The target was an anti-sigma factor antagonist from Actinokineospora. Its binding site spanned two helical stretches and their adjoining loops, a surface of small and hydrophobic side chains interspersed with arginines.

Target sequence: MNNEPVTATVERGEGRVVVRVSGEVDMATAPVLAEALDRAFTGGDPARVVVDLTGVSFFASSGLALLAQTSARARDTDTDVVVVVAPGGPTERAITVTSMDRSIRVVHDLAGATSDSA

The starting design was a 91-residue minibinder: SPDLRFVEDFILLVSPIKQSPAGLLNAIRVNKDWARSFLETLKEYETGYKRRRREGPGDPAARAGLERIREEGMLEDLERFIASVEAVLAA

Predicted structure:
Amino acid sequence: MNNEPVTATVERGEGRVVVRVSGEVDMATAPVLAEALDRAFTGGDPARVVVDLTGVSFFASSGLALLAQTSARARDTDTDVVVVVAPGGPTERAITVTSMDRSIRVVHDLAGATSDSA
Amino acid sequence: SPDLRFVEDFILLVSPIKQSPAGLLNAIRVNKDWARSFLETLKEYETGYKRRRREGPGDPAARAGLERIREEGMLEDLERFIASVEAVLAA
């Protein structure tokens, strides 16, 4: 039951919005993520949007194009965007190989919050 | 091996360019900061491939990967894409 559709959920709280994605991001499913990101930016004028891609099992060029567009939109709206990826996963590898991590902040593993647990 | 990792990353980089360049070119048009970083990376892979082709890495898996890149025309795909990115950024 849990693995039938690609899901992208939008959760709001305390000046931030979390967009949580599960499944495979490809040409057929990218519109689901695009719609969720649009809702995240247009609702409530958040100071931060977190894009949690740790549940993504496949991340194609359409996902990279969405991240590039999201980075540009974040700059245009003065919104802080952070992308969360599983270390060593397909999403992290696609982002680092294309240098997307130079244009959008990328962190590992939300549950492990490595920057705060020092 | 570092040479094998390079080959794997080259294929990862160029495969989506080969499959669907138009979507990436549209993203380049809307995000110039990323596009300039991406262009630098594309050129680094072009240079790195050419150097490894000349020098011939000792690792047999890396050599096989370099031959696969050549056989599939991936350097040509990369160079055409670099030219397209440069044209977009110059406009």

All structures and binding effects described here were computed, and none was tested experimentally. Each mutant was made from the best design so far, the parent sequence, and compared with it.

The first mutant paired Glu8 to Asp with Asp9 to Glu in the binder's first helix, and had a neutral predicted influence on binding. Both original residues formed salt bridges with target Arg93. Swapping their lengths removed both bridges, although Glu9 still rested against target Val97, suggesting that these charge pairs contributed little. The parent sequence stayed.

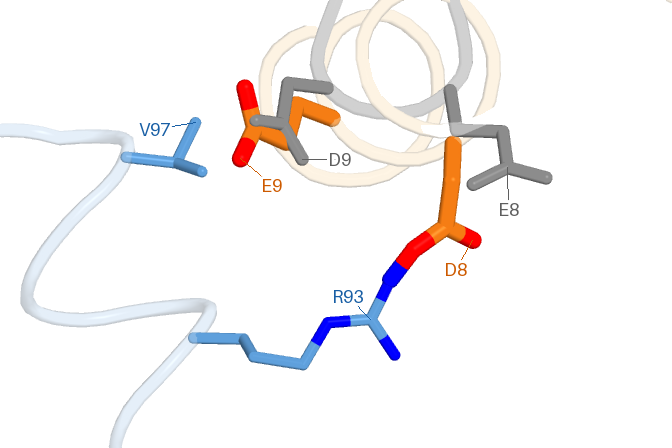
Glu8 to Asp and Asp9 to Glu, with old side chains gray, new ones orange, and target Arg93 and Val97 blue. Throughout, dashed lines are the polar contacts of just the one model drawn; only those that persist from model to model count as bonds in the text.

As far as predicted binding went, Ser37 to His with Arg53 to Met was beneficial. In the third helix, the small serine had only grazed target Ser99 and Arg102, whereas the histidine ring lay against Arg102. Binder Asp33 also gained a hydrogen bond to target Ser103. Position 53 had no lasting target contact, making His37 the likelier, though unproven, contributor. Both substitutions were carried forward.

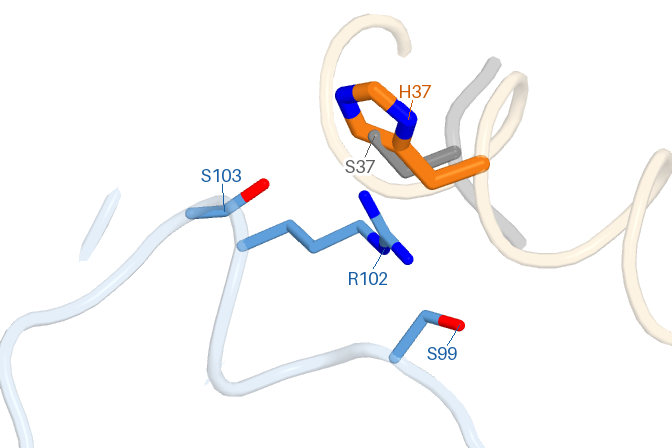
Ser37 to His beside target Ser99, Arg102 and Ser103.

Against the target, the mutant combining Asp9 to Trp, Asn31 to Phe and Trp34 to Tyr was predicted to perform far worse than the parent sequence. It could not be placed reliably and was dropped. Previously, binder Asp9 had paired with target Arg93, the loop residue Asn31 had hydrogen-bonded to target Ala68 and Ser71, and Trp34 in the third helix had covered target Ala68 and Met100.

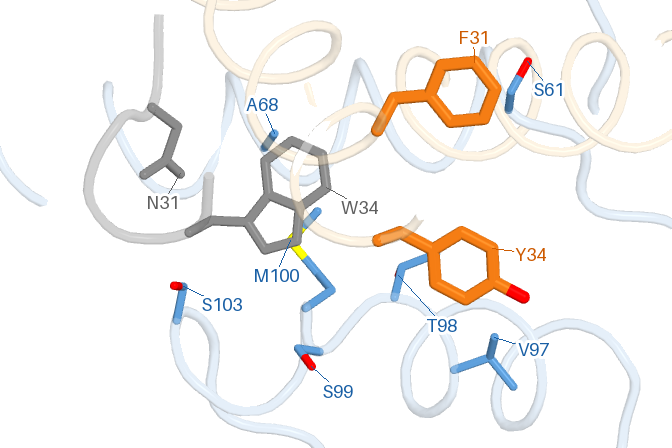
Trp34 to Tyr and Asn31 to Phe, overlaid on the earlier pose near target Ala68, Thr98 and Met100.

Thr41 to Asn was flagged as possibly leaving predicted affinity unchanged. This third-helix position traded a hydrogen bond to target Ser99 for one to the backbone of target Val97, while binder Asp33 lost its bond to target Ser103. The substitution was not adopted in this round.

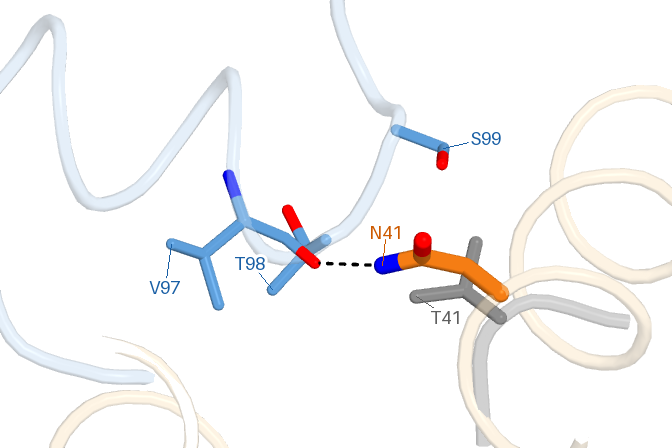
Thr41 to Asn beside target Val97, Thr98 and Ser99.

Glu8 to Tyr with Ala27 to Ile strongly disfavored modeled binding and was discarded. Binder position 8 only brushed target Arg93 either way. In the second helix, Ala27 had sat against target Ala65. Isoleucine reached target Ala68 too, but binder Leu24 and Val30 lost contact with target Ser61 and Gln69, respectively. The added bulk may have propped the helix away.

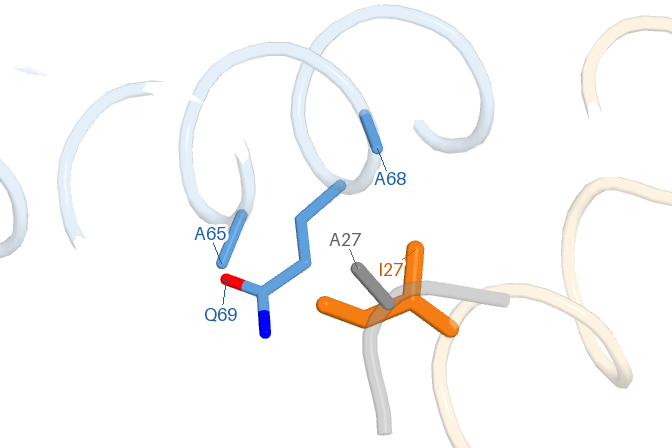
Ala27 to Ile facing target Ala65, Ala68 and Gln69.

For predicted binding, the combination of Arg5 to Glu, Asp33 to His and Phe38 to Ser was highly detrimental. It removed a positive charge near target Arg93, and His33 kept the hydrogen bond to target Ser103 while reaching target Arg75. However, serine could not reproduce the packing of the third helix's Phe38 against target Thr98. That lost hydrophobic cover was a plausible cause, and none of the three was kept.

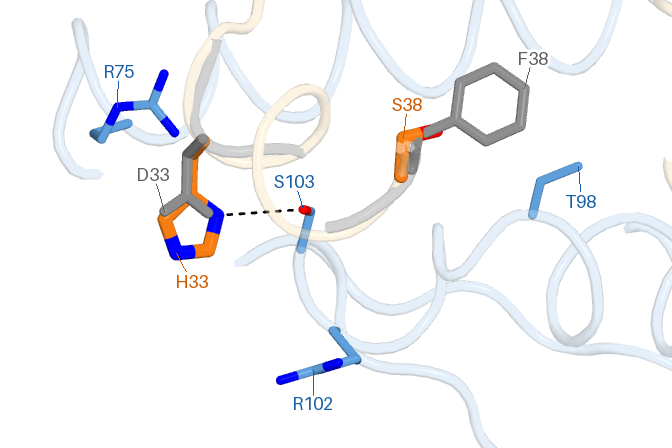
Asp33 to His and Phe38 to Ser with target Arg75, Thr98, Arg102 and Ser103.

The mutant carrying Gly23 to Lys, Asn31 to Phe and His37 to Phe performed far worse than the parent sequence in the predictions and was set aside. No dependable bound structure emerged. Phenylalanine lacks the amide that suited binder Asn31 to hydrogen bonding, though a long lysine near target Ala65 or a changed ring against target Arg102 could also have mattered.

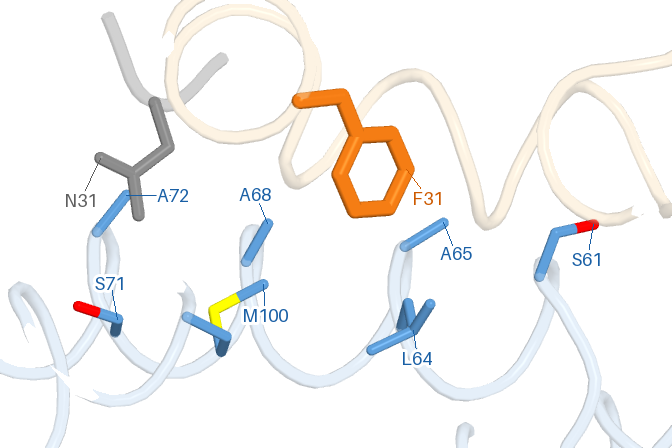
Asn31 to Phe, overlaid on the earlier pose near target Ala68, Ser71 and Ala72.

Arg5 to Thr, Ala27 to Leu and Phe38 to Tyr together raised a flag for a possible large loss of predicted affinity, and were rejected. The binding arrangement was too uncertain to read. Leucine may have crowded the spot where binder Ala27 met target Ala65, but its effect could not be separated from the changes near target Arg93 and Thr98.

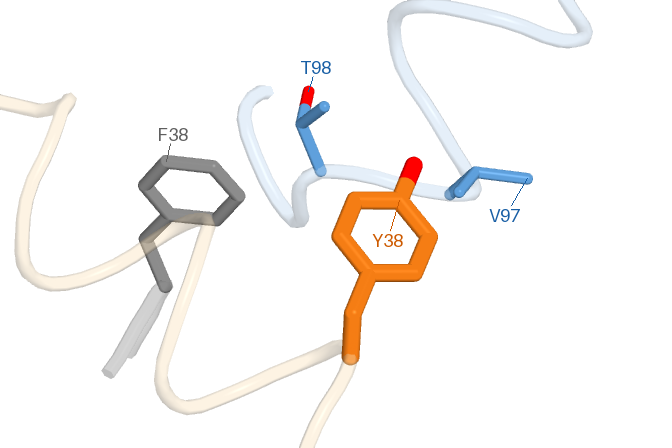
Phe38 to Tyr, overlaid on the earlier pose near target Val97 and Thr98.

Gly23 to Gln with Leu24 to Asn, both in the binder's second helix, disfavored predicted binding. Glutamine found a contact with target Ser62, but asparagine gave up most of leucine's contact with target Ser61, and the bond from binder Asp33 to target Ser103 disappeared. The new contact apparently did not cover those losses, so the parent sequence stood.

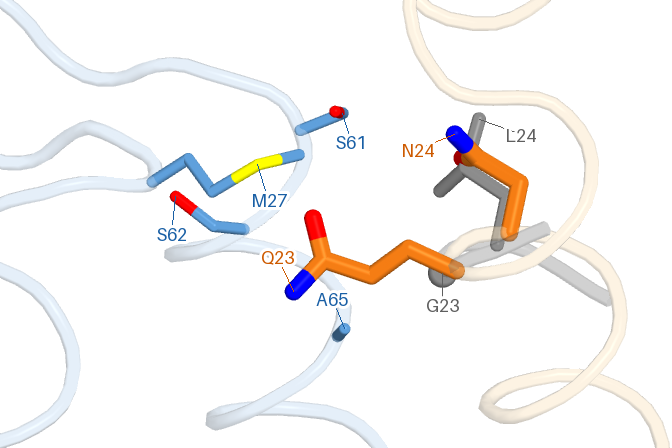
Gly23 to Gln and Leu24 to Asn near target Ser61, Ser62 and Ala65.

As far as modeled binding went, Arg5 to Glu with Leu24 to Tyr was neutral. Binder position 5 no longer put a like charge beside target Arg93, and the tyrosine touched target Leu64 as well as Ser61, while binder Asp33 lost its hydrogen bond. Position 24 seemed able to accommodate a ring, but neither substitution was retained.

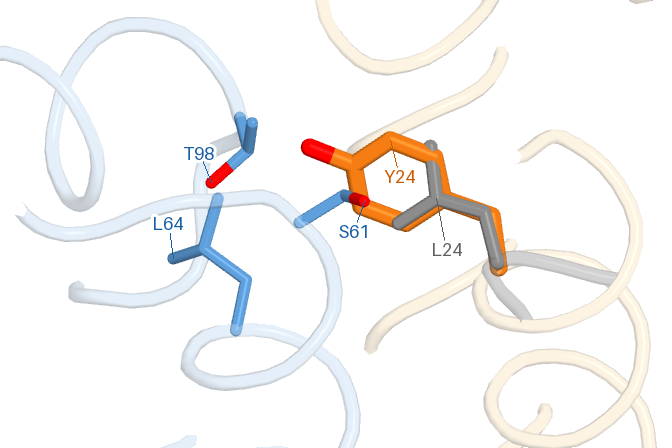
Leu24 to Tyr with target Ser61, Leu64 and Thr98.

Against the target, the mutant with Ile28 to Ala, Thr41 to Asn and Phe81 to Met was predicted to outperform the parent sequence, and replaced it. Asn41 again bonded to the backbone of target Val97, while binder Asp9 lost its salt bridge to target Arg93. These contacts did not explain the gain. Because Asn41 alone had been neutral, positions 28 and 81, in the second and fifth helices and without steady target contacts, may have acted through the binder's own packing.

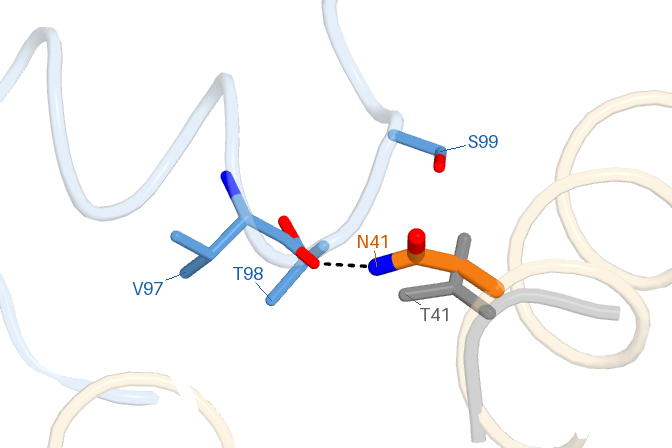
Thr41 to Asn alongside target Val97, Thr98 and Ser99.

Trp34 to Tyr on its own was flagged for a possible steep drop in predicted affinity and was not kept. Tyrosine preserved the hydrogen bonds to target Thr98 and Ser103 and lay against Met100 and Ser103, but no longer reached target Ala68. Tryptophan's broad double ring apparently filled this part of the site in a way that one ring could not.

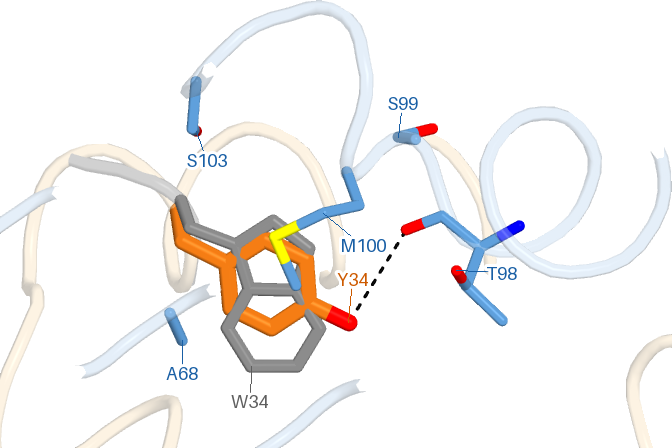
Trp34 to Tyr among target Ala68, Thr98, Met100 and Ser103.

Together, Gln19 to Lys, Ala27 to Lys and Phe38 to Tyr strongly disfavored computed binding and were dropped. No trustworthy complex was obtained. Binder Gln19 had hydrogen-bonded to the backbone of target Ser61, and Phe38 had leaned on target Thr98. Either could have suffered, and a long, charged lysine seemed a poor replacement for the methyl group facing target Ala65.

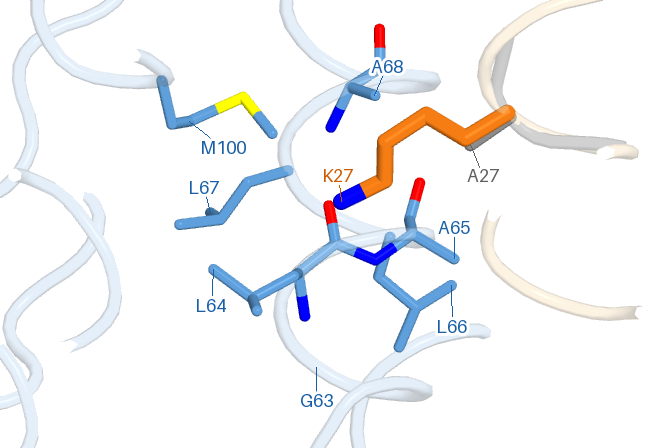
Ala27 to Lys, overlaid on the earlier pose near target Leu64, Ala65 and Ala68.

For expected binding, combining Pro16 to Ser, Ala27 to Lys and Asn31 to Gln was severely detrimental, and the parent sequence remained. The mutant's placement was unreliable, leaving its new contacts unknown. Besides enlarging binder position 27, it put a polar residue where proline had met target Ser61 and Leu64, and lengthened the amide that had bonded to target Ala68, Ser71 and Arg75.

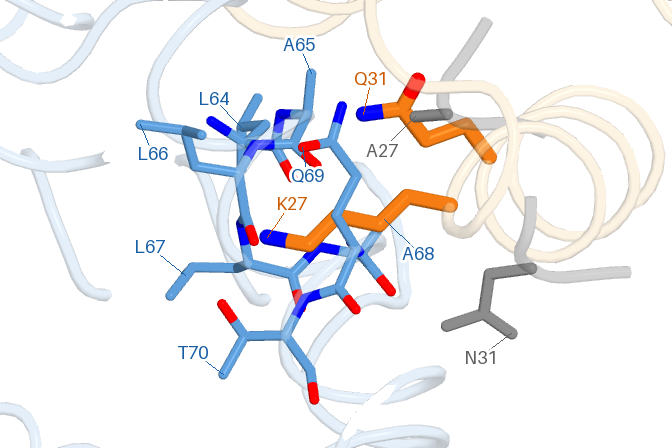
Asn31 to Gln and Ala27 to Lys, overlaid on the earlier pose near target Ala65, Ala68 and Gln69.

The Pro16 to Leu mutant was predicted to perform far better than the parent sequence and took its place. Proline, in the first helix, had touched target Ser61 and Leu64. Leucine spanned target Ala60, Leu64 and Ala94, and its backbone hydrogen-bonded to Ser61. Binder Trp34 also settled against target Ser103. Leucine probably filled a hydrophobic hollow between the target's helices, and removing proline may have made the binder's helix more regular.

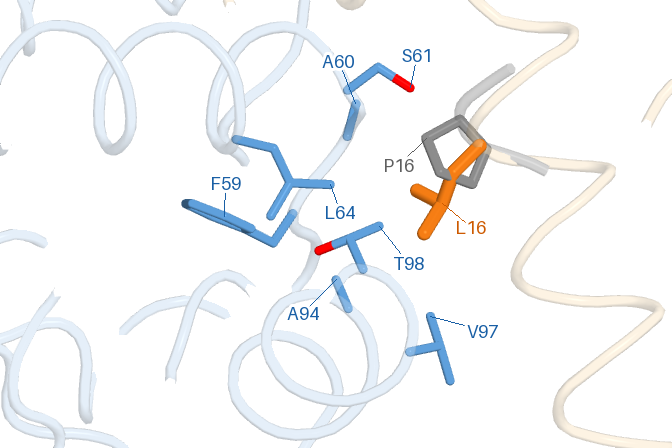
Pro16 to Leu among target Ala60, Ser61, Leu64 and Ala94.

Leu12 to Ile, Ala27 to Glu and Tyr45 to Glu drew a flag for a possible major loss of predicted affinity and were discarded. Binder positions 12 and 45 both lost touch with target Val97. Glu27 gained a hydrogen bond to target Gln69, but binder Gln19, Val30 and Asn31 each lost an interaction, again consistent with a larger residue at 27 unsettling the interface.

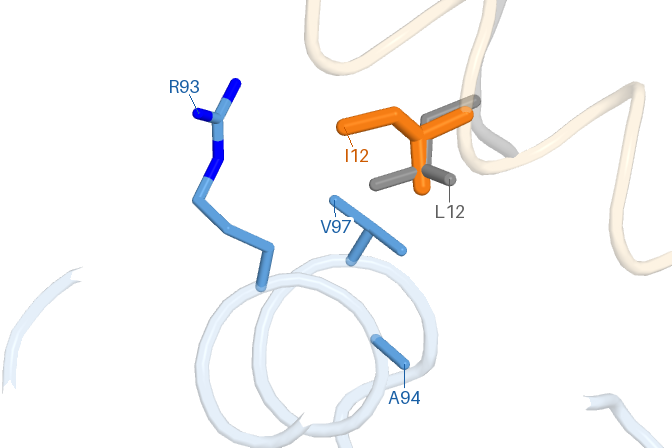
Leu12 to Ile beside target Arg93, Ala94 and Val97.

Within the binding region, Leu16 to Phe, Asn31 to Asp and Trp34 to Phe strongly disfavored predicted binding, and none was adopted. Phe16 touched more of the target, and Asp31 formed a salt bridge with target Arg75 but let go of Ala68 and Ala72. Phe34 retained only target Met100, losing the hydrogen bonds to Thr98 and Ser103. Binder Leu24 and Ala27 also lost their packing, so the losses seemingly outweighed the additions.

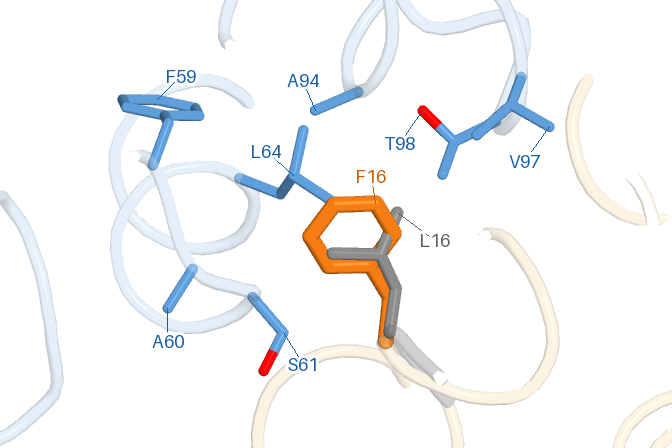
Leu16 to Phe among target Ala60, Leu64, Ala94 and Val97.

As far as predicted binding went, Leu4 to Glu, Glu55 to Asn and Ala64 to Arg were jointly neutral. These positions, in the binder's first, third and fourth helices, made no persistent target contact before or after, which probably explained why the charge changes were tolerated. The parent sequence was unchanged.

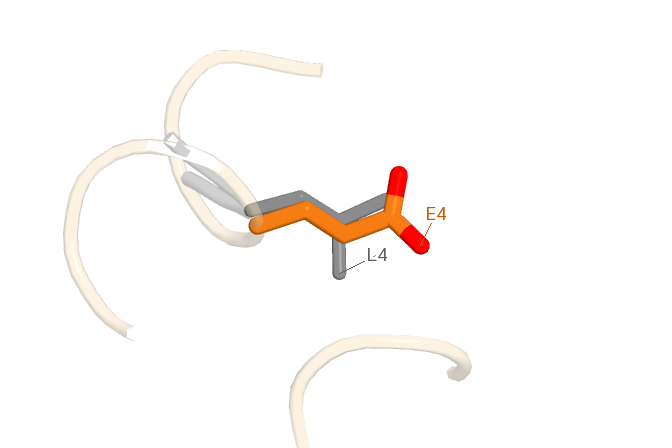
Leu4 to Glu, with no target residue close enough to draw.

Against the target, the mutant with Leu13 to Tyr, Ser20 to Thr and Glu40 to Tyr was predicted to fare far worse than the parent sequence and was rejected. Tyr13 reached target Thr98 as well as Val97, and the loop residue Thr20 engaged target Ser61. However, binder Phe38 and Asn41 lost their holds on target Thr98 and Val97, perhaps displaced by Tyr13. Replacing binder Glu40 also erased a salt bridge to target Arg102.

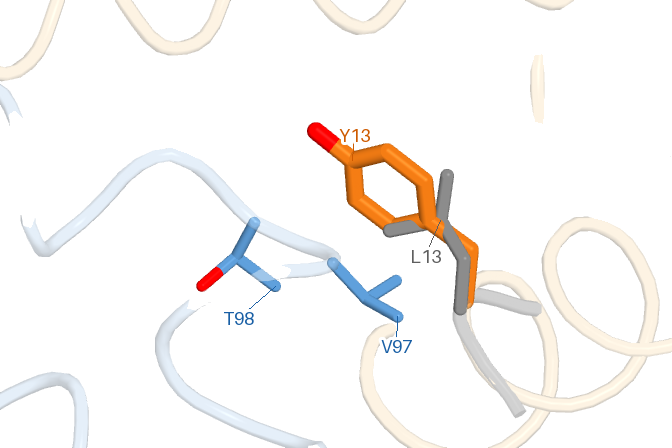
Leu13 to Tyr beside target Val97 and Thr98.

The best design overall was the one produced by Pro16 to Leu, which also carried Ile28 to Ala, Ser37 to His, Thr41 to Asn, Arg53 to Met and Phe81 to Met. Its predicted binding was far better than the starting design's, with a confidently modeled interface.

Final sequence: SPDLRFVEDFILLVSLIKQSPAGLLNAARVNKDWARHFLENLKEYETGYKRRMREGPGDPAARAGLERIREEGMLEDLERMIASVEAVLAA

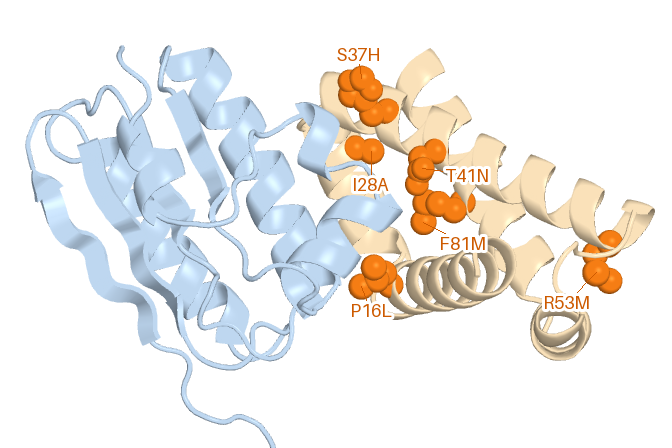
The final complex, with the target pale blue, the binder pale orange and side chains that differ from the start as orange spheres.

For this target, the predictions favored leucine at binder position 16, against target Ala60, Leu64 and Ala94, and tryptophan at 34, against target Thr98, Met100 and Ser103. Single substitutions supported both choices. Evidence from combined substitutions pointed to a small alanine at 27, facing target Ala65, and asparagine at 31, bonding to target Ala68 and Ser71.

Around these, the favored binder placed hydrophobic Leu12, Leu13 and Phe38 over target Val97 and Thr98, and a large, mostly nonpolar side chain at 24 against target Ser61. Binder His37 and Glu40 met target Arg102, while binder Gln19 and Asn41 supplied hydrogen bonds. Salt bridges to target Arg93 appeared dispensable.

The predictions argued against enlarging binder position 27, replacing Asn31, shrinking the ring at 34 or making position 38 more polar. Extra hydrogen bonds and salt bridges did not rescue mutants that gave up this close fit.